# Reading a nanobody interface, swap by swap

The target is the histone acetyltransferase Rv0428c-like SH3 domain-containing protein from Micrococcaceae.

Target sequence, possibly one domain of the protein: MLNIDDLRPGDRVVLRYRLDQPAPTGHGETLTDALGEIVTVTETSVSVQTRREVVTVKRSRITHAKRVPPPPPRRARRPQQQ

Starting nanobody, numbered sequentially along the chain: QVQLQESGGGLVQPGSSLRLSCAASGFDDVEYDWHWVRQAPGKGPEWVSSINWDGSEINYATSVKGRFSISRDNPSKTLYLQMNSLRPEDSAVYYCAADSAYRFYDYRLEFQYRGQGTQVTVSS

Backbone model:
């Protein structure tokens, strides 16, 4: 678990944060995750480059953060098991 | 897909040491964070320790800190729990568990994978 003050551009992370509103399905959980590389850190926000987009999250909404491994090598082949 | 097999439990005297192992099979390209959880008869599960995917973050429950040591060997896909200065209250079934390093595990102790457990009994 990272301290939110230790987040730096270039860190590869997953951030868990509160959404502004409940999910449309009426679930009690309003948390979601953003996975990717931190590109910008300001006094009030953290921006994460995910696979598809840059997600900007208010620091006050972040509940959990951790460093994650590099992306898995999805196209690599493994030898068949023996 | 992933299967976890604990071993190393047994019956020991108070003050003894014991080393648990957890061997994983079926791991693919995904990295995992690892946990030890224990459950005594008639009680709910109790989280014991965790170690992240590269070993850089290690945590312990206050009841075991200073006595237990978690480690992992990534090439062999094996997780360990060294238990020193064992007490009767450490008696429980010990489970290893794994969850993806790319997401947060559920606080309800619901892990992506969990082993069948190994019994540790510390007789007074």
């Amino acid at each position: 678990m990272l301290n939110i003050d230790d987040l730096r551009p270039g860190d590869r992370v997953v951030l868990r944060y509160r959404l502004d509103q409940p999910a449309p399905t009426g679930h009690g959980e309003t948390l979601t995750d953003a996975l990717g590389e931190i590109v910008t850190v300001t006094e009030t926000s953290v921006s994460v480059q995910t696979r598809r987009e840059v997600v900007t999250v208010k620091r006050s909404r972040i509940t959990h953060a951790k460093r994650v491994p590099p992306p898995p090598p999805r196209r690599a082949r493994r030898p068949q098991q023996q | 897909q992933v299967q976890l097999q604990e071993s190393g439990g047994g019956l020991v005297q108070p003050g003894s040491s014991l080393r648990l192992s957890c061997a994983a099979s079926g791991f693919d390209d995904v990295e995992y964070d690892w946990h030890w959880v224990r459950q005594a008869p008639g009680k709910g599960p109790e989280w014991v320790s965790s170690i992240n995917w590269d070993g850089s973050e290690i945590n312990y429950a206050t009841s075991v800190k200073g006595r237990f040591s978690i480690s992992r060997d990534n090439p062999s896909k094996t997780l360990y729990l060294q238990m020193n200065s064992l007490r009767p209250e450490d008696s429980a079934v010990y489970y290893c568990a794994a969850d993806s390093a790319y997401r947060f595990y559920d606080y309800r102790l619901e892990f992506q994978y969990r082993g069948q457990g190994t019994q540790v009994t510390v007789s007074s």

Every structure and change in binding described here is a computational prediction, not a laboratory observation.

## Phe104 in CDR3

What happens with D28E+F104R? The binder's Asp28, in CDR1, has no lasting contact with the target, while Phe104, in CDR3, nestles among target Met1, Val14, Leu15, Arg16, His64, Ala65 and Lys66.

Result: Predicted binding is far weaker, and the start remains the working design. The variant cannot be placed reliably on the target. A positive charge near target Arg16 and Lys66 is probably a poor substitute for a nonpolar ring, although D28E may contribute.

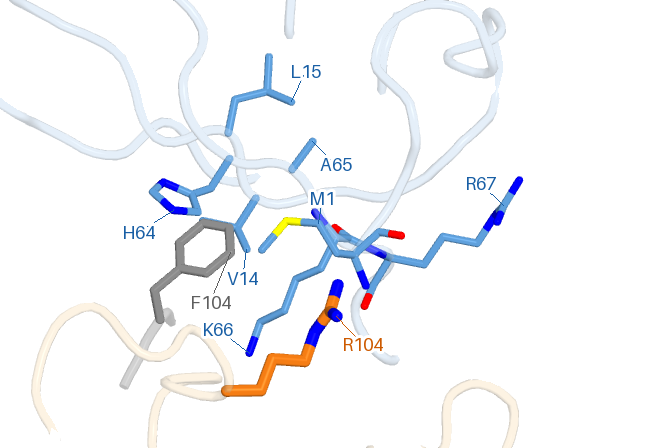
F104R laid onto the earlier pose, with the old side chain gray, the new one orange, and target residues including Val14, His64 and Lys66 blue. The close-ups each come from a single predicted structure, whose polar contacts are dashed; some don't hold up in repeat predictions, and the text doesn't count them.

How does F104W fare on its own? It offers the same target patch, around Val14 and His64, a larger aromatic side chain.

Result: The variant ranks lower, and its position on the target is uncertain. With only one swap, the loss belongs to position 104. Being aromatic is evidently not enough, and the site seems sensitive to the size and shape of the ring.

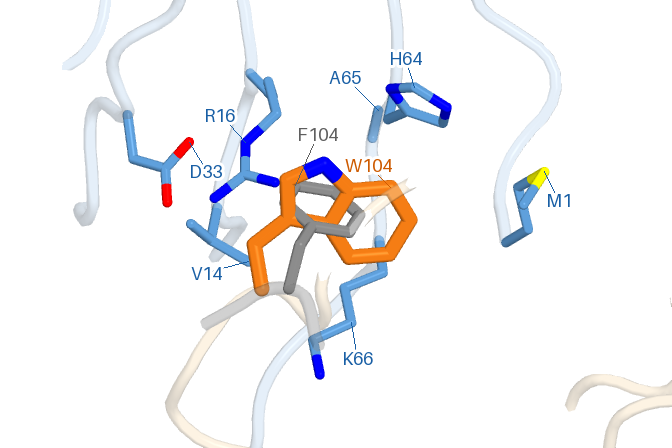
F104W beside target Met1, Val14, Arg16, His64 and Lys66.

What about S100D+F104S? Binder Ser100, in CDR3, only grazes target Lys66 and becomes an acid, while the closely surrounded Phe104 becomes small and polar.

Result: Predicted affinity decreases, and no dependable pose emerges. Serine would leave most of the ring's space empty. Any attraction between the new aspartate and target Lys66 appears insufficient to compensate.

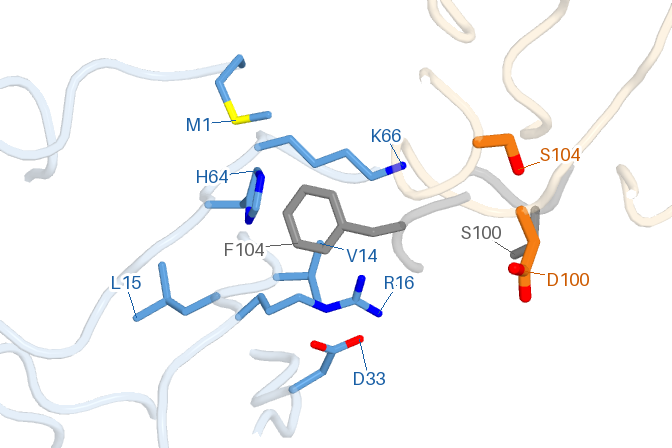
S100D+F104S laid onto the earlier pose, near target Val14, Arg16, His64 and Lys66.

## Contacts with target Met1, Lys66 and Pro69

Does D29N+E57D shift the ranking? Binder Asp29, in CDR1, has no regular target partner. Glu57, in CDR2, rests against target Met1 and hydrogen-bonds to its backbone.

Result: Predicted binding is essentially unchanged, so the working design stays. Asp57 keeps both interactions with Met1, suggesting that either acid can reach. Elsewhere, binder Glu31 leaves target Pro69 and binder Tyr102 leaves target Pro72, with no evident net cost.

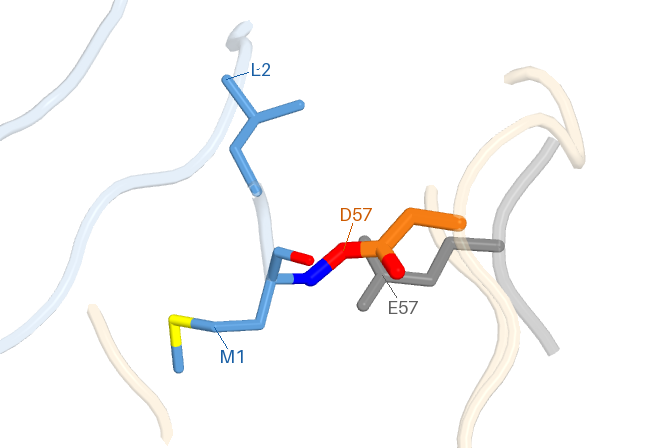
E57D next to target Met1 and Leu2.

Where does D29F+R103S land? Binder position 29 now receives a ring, and CDR3's Arg103, whose backbone hydrogen-bonds to target Lys66, gives up its long, charged side chain.

Result: It ranks about level with the working design and is not carried forward. Ser103 makes the same bond, as one might expect of a main-chain interaction. Binder Trp53 gains a hydrogen bond to the backbone of target Arg67, while binder Glu31 loses touch with target Pro69.

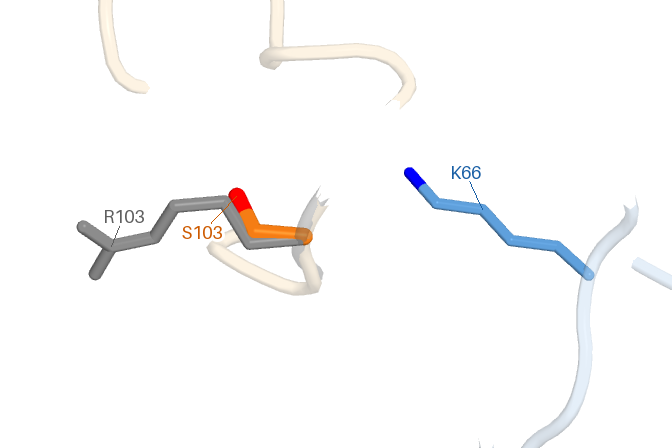
R103S alongside target Lys66.

What if that serine comes with a different partner, in A101V+R103S? Binder Ala101, in CDR3, lies against target Pro69, close to the backbone bond from Arg103 to target Lys66.

Result: This pair scores below the working design and has no trustworthy pose. Since R103S is tolerated in the previous variant, suspicion falls on valine, whose branched side chain may crowd a space suited to a methyl group.

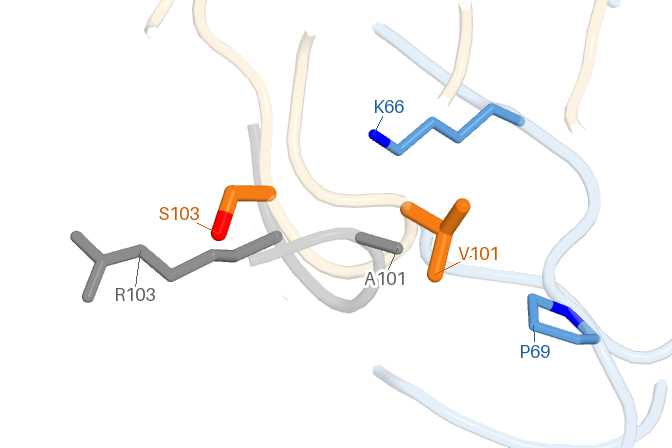
A101V+R103S with target Lys66 and Pro69.

And A101G+Y107I? This removes the binder's methyl group beside target Pro69 and replaces a CDR3 tyrosine that leans on target His64.

Result: Predicted binding is greatly reduced, leaving the complex poorly defined. Glycine may sacrifice packing and make the loop too flexible, but its effect cannot be separated from the loss of the tyrosine ring.

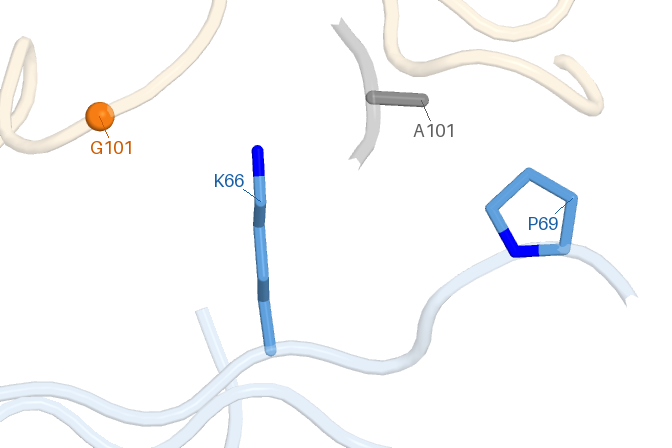
A101G laid onto the earlier pose, by target Lys66 and Pro69.

## CDR3 and CDR1

How does F104H+Y107G compare? Both original binder rings touch target His64, and Phe104 also reaches the strand carrying target Val14 and Arg16.

Result: The variant ranks lower, with no reliable placement. Histidine is flat like phenylalanine but smaller and more polar, so it may match this patch less well. The glycine could also unsettle CDR3.

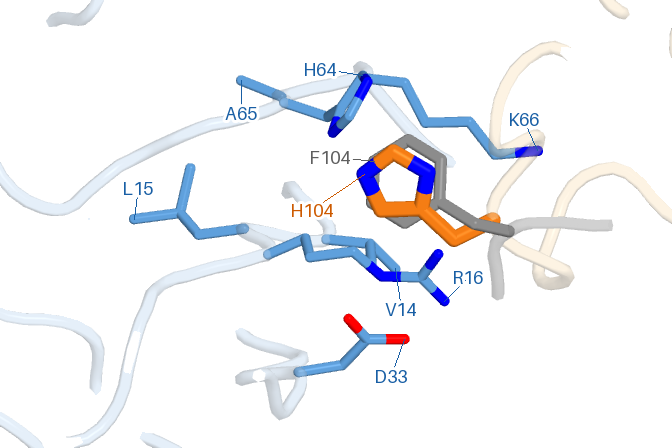
F104H among target Val14, Leu15, Arg16, His64 and Lys66.

What does D29F+F104E do? Binder Asp29 has no steady partner, while the second swap puts an acid where Phe104 meets a patch that includes target Arg16 and Lys66.

Result: Predicted affinity decreases sharply, and the pose is unresolved. D29F has already appeared in a neutral variant, which points toward glutamate as the cause. Basic neighbors need not make a site welcoming to an acid, because arginine and lysine also offer hydrocarbon stems for a ring to lie against.

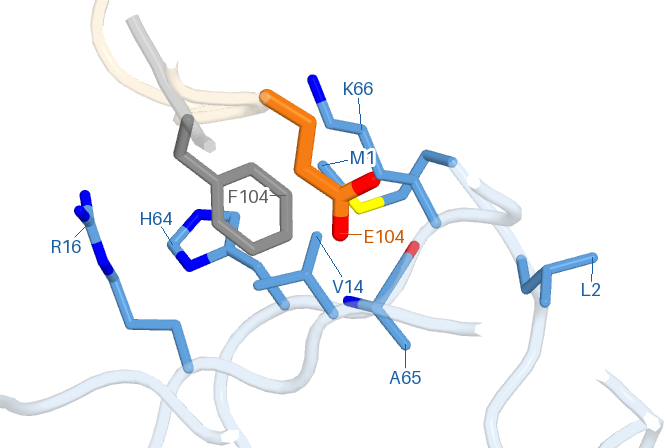
F104E laid onto the earlier pose, near target Val14, Arg16, His64 and Lys66.

What follows from E31Y+A101V? Binder Glu31, in CDR1, and Ala101, in CDR3, both contact target Pro69, and both become bulkier.

Result: Predicted binding is weaker, and the new contacts cannot be read with confidence. Tyrosine often stacks well on proline, but no net benefit appears here. Valine at 101 is again a plausible culprit, though it is not tested alone.

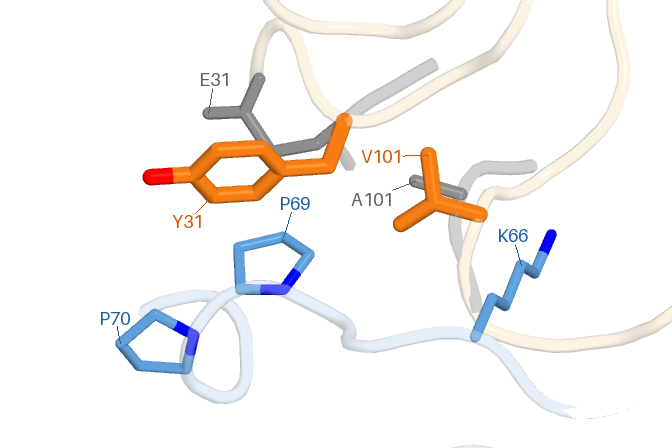
E31Y+A101V near target Lys66, Pro69 and Pro70.

Where would you place F104D+Y105A? A short acid replaces the binder's ring between target Val14 and His64, and neighboring binder Tyr105, which just brushes target Arg16, is trimmed to alanine.

Result: It scores far below the working design and finds no convincing pose. Burying aspartate would mean stripping water from a charge while giving up the ring's packing. Every variant with a charge at 104 shows a large loss, although each carries a second swap.

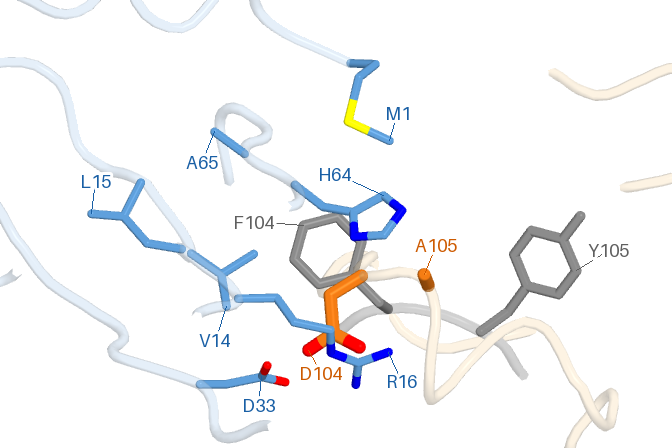
F104D+Y105A laid onto the earlier pose, with target Val14, Leu15, Arg16 and His64.

What is the effect of D29F+W34M? Both binder positions are in CDR1, and neither original residue keeps contact with the target.

Result: Predicted binding is improved, and this becomes the working design. Neither new side chain engages the target, but CDR2 gains interactions with target Arg67: Trp53 hydrogen-bonds to its backbone, and Asp54 forms a salt bridge with it. Binder Glu31 and Tyr102 let go of target Pro69 and Pro72, respectively. The effect is probably indirect, through how the loops sit. D29F brings no gain alongside R103S, so W34M or the combination may be what matters.

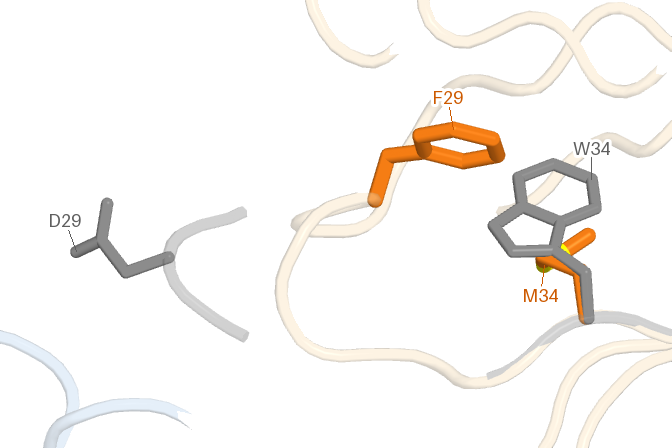
D29F+W34M with the old binder laid onto the new pose and no target residue near enough to draw.

What happens when Y102I+Y107S replaces two CDR3 tyrosines? In the working design, Tyr102 touches target Leu35, Val68 and Pro69 and hydrogen-bonds to the backbone of Pro70. Binder Tyr107 no longer has a consistent target contact.

Result: The variant ranks higher, and both swaps are carried forward. Ile102 keeps the packing against target Leu35 and Val68 without the proline contacts, and Ser107 stays clear of the target. A compact aliphatic side chain may suit those aliphatic partners well enough to outweigh a lost hydrogen bond, though either swap could supply the gain.

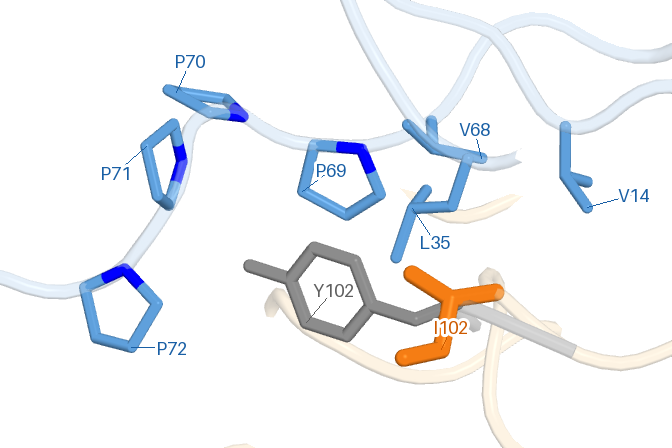
Y102I with target Val14, Leu35, Val68 and Pro69 through Pro72.

## CDR2 and the base of CDR3

How does N52R+R108K fare? Binder Asn52, in CDR2, makes only glancing contact with target Arg67, and Arg108, in CDR3, makes none that persists.

Result: Predicted affinity decreases greatly. Arg52 still only skims Arg67, and Lys108 remains unengaged, but target Arg67 loses its packing with binder Trp53, its salt bridge with Asp54 and its hydrogen bond with Ser56. A likely explanation is that the added positive charge repels Arg67 from its CDR2 partners.

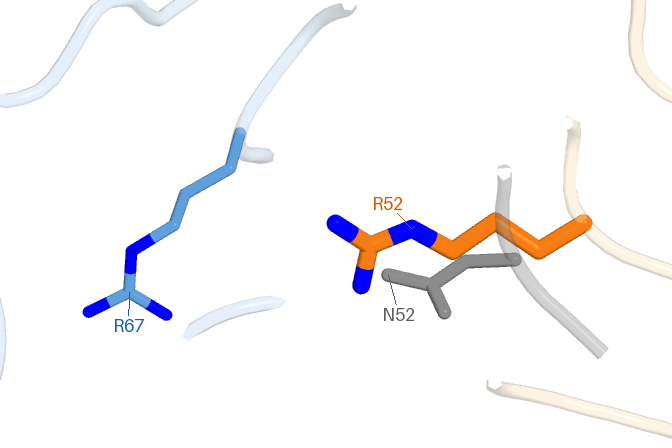
N52R beside target Arg67.

What about D99N alone? Binder Asp99, near the start of CDR3, has no sustained target contact, and asparagine keeps its shape while removing its charge.

Result: Predicted binding is stronger, and D99N joins the working design. Asn99 does not engage the target either, but binder Phe104 now also reaches the target's Asp33. Removing the charge may help CDR3 settle, although the contacts do not establish why.

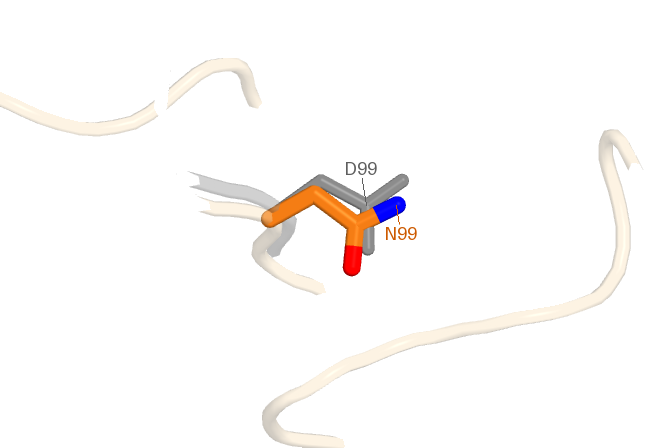
D99N, with no target residue close enough to be shown.

## Around target Met1 and the Lys66 strand

How does A101E+F104W compare with this working design? Binder Ala101 now makes a backbone hydrogen bond to target Lys66 as well as touching Pro69. Phe104 occupies its patch around target Val14, Asp33 and His64.

Result: The pair ranks far lower and cannot be positioned with confidence. Tryptophan alone is already unfavorable in the starting design, and glutamate may add a second mismatch by bringing length and charge to a tight spot.

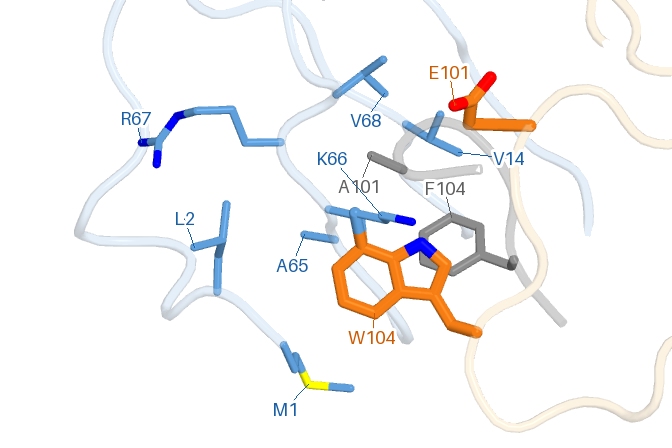
A101E+F104W near target Met1, Val14 and Ala65 through Val68.

What does E57L+R103E do? Binder Glu57 touches target Met1 and hydrogen-bonds to its backbone, while binder Arg103 uses its own backbone to bond with target Lys66.

Result: Predicted binding is much weaker, with no well-defined pose. Aspartate at 57 and serine at 103 are tolerated in earlier variants, but these swaps differ chemically. Leucine's side chain cannot form a hydrogen bond, and glutamate reverses the charge at 103. Either or both could account for the loss.

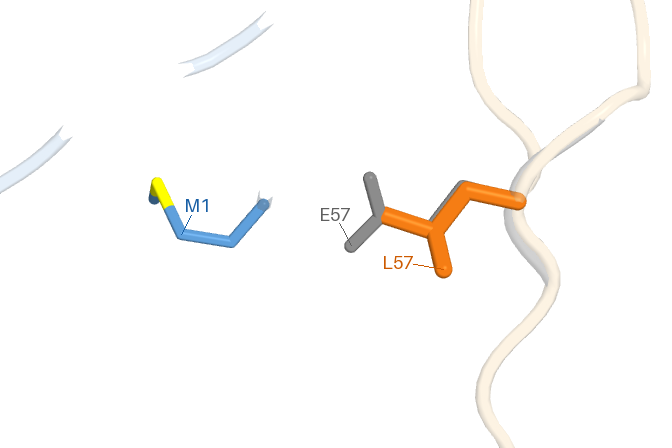
E57L laid onto the earlier pose, next to target Met1.

Where does D33Q+I102E rank? The binder's Asp33, in CDR1, forms a salt bridge with target Lys66, and its Ile102 sits against target Leu35 and Val68.

Result: It scores far below the working design, and its placement is uncertain. Glutamine cannot preserve the charge pair, while glutamate would face a hydrophobic surface. Both are plausible penalties, and their shares are unknown.

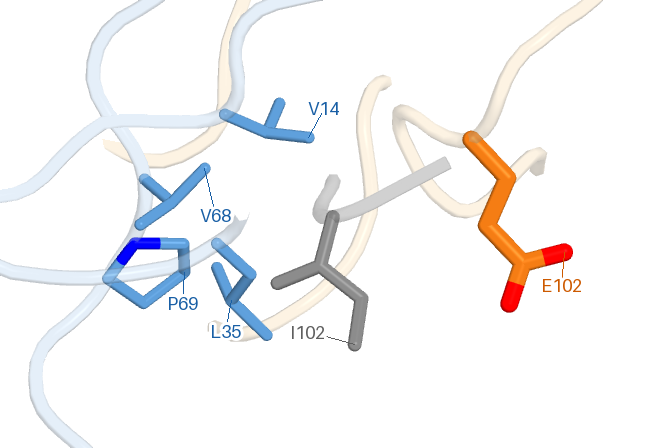
I102E laid onto the earlier pose, facing target Val14, Leu35, Val68 and Pro69.

What comes of A101V+I102Y? It enlarges binder Ala101, which contacts target Lys66 and Pro69, and restores tyrosine where Ile102 meets target Leu35 and Val68.

Result: Predicted binding is sharply reduced, so the working design stands. Both new residues keep their predecessors' contacts, yet binder Asp54 and Ser56 lose their bonds to target Arg67. Extra bulk in CDR3 may shift the fit enough to disturb CDR2, consistent with the lower rank of every variant carrying Val101.

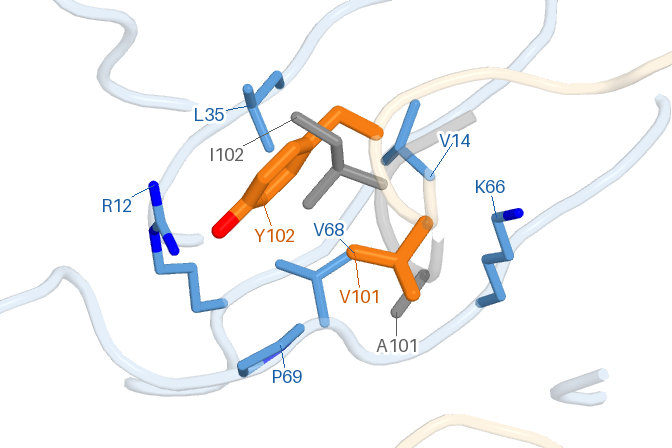
A101V+I102Y with target Leu35, Lys66, Val68 and Pro69.

## The whole interface

The best design overall carries D29F+W34M+D99N+Y102I+Y107S. It ranks far higher than the start, and its interface is predicted with confidence.

Its sequence is: QVQLQESGGGLVQPGSSLRLSCAASGFDFVEYDMHWVRQAPGKGPEWVSSINWDGSEINYATSVKGRFSISRDNPSKTLYLQMNSLRPEDSAVYYCAANSAIRFYDSRLEFQYRGQGTQVTVSS

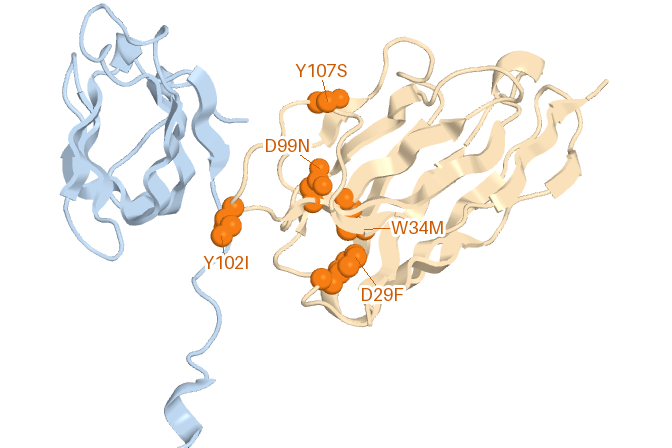
The whole final complex, with the target pale blue, the binder pale orange and the side chains that differ from the start as orange spheres.

What does this target want from a binder? The predictions favor phenylalanine at binder position 104, against the target strands carrying Val14 to Arg16 and His64 to Lys66. Every variant that replaces it ranks lower, whether the substitute is larger, polar or charged. Nearby, they favor a small alanine at 101 against target Pro69 and an aliphatic isoleucine at 102 against target Leu35 and Val68, although both preferences rest on paired swaps.

Around this packing, the favored design gives the target's basic residues polar partners. Target Lys66 pairs with binder Asp33 and bonds to the backbone at binder positions 101 and 103. Target Arg67 is held by binder Trp53, Asp54 and Ser56, with the tryptophan also covering target Val68 to Pro70. Target Arg16 forms a salt bridge with binder Asp106, and an acid at binder position 57 bonds to the backbone of target Met1. Of these binder positions, 53, 54, 56 and 106 are never varied, so their roles come from the modelled structure alone.

The predictions argue against charge at binder positions 102 and 104, added bulk or glycine at 101, and a positive side chain beside target Arg67. They also favor attention to residues outside the contact surface, since D29F+W34M and D99N each increase predicted affinity without making a steady target contact of their own.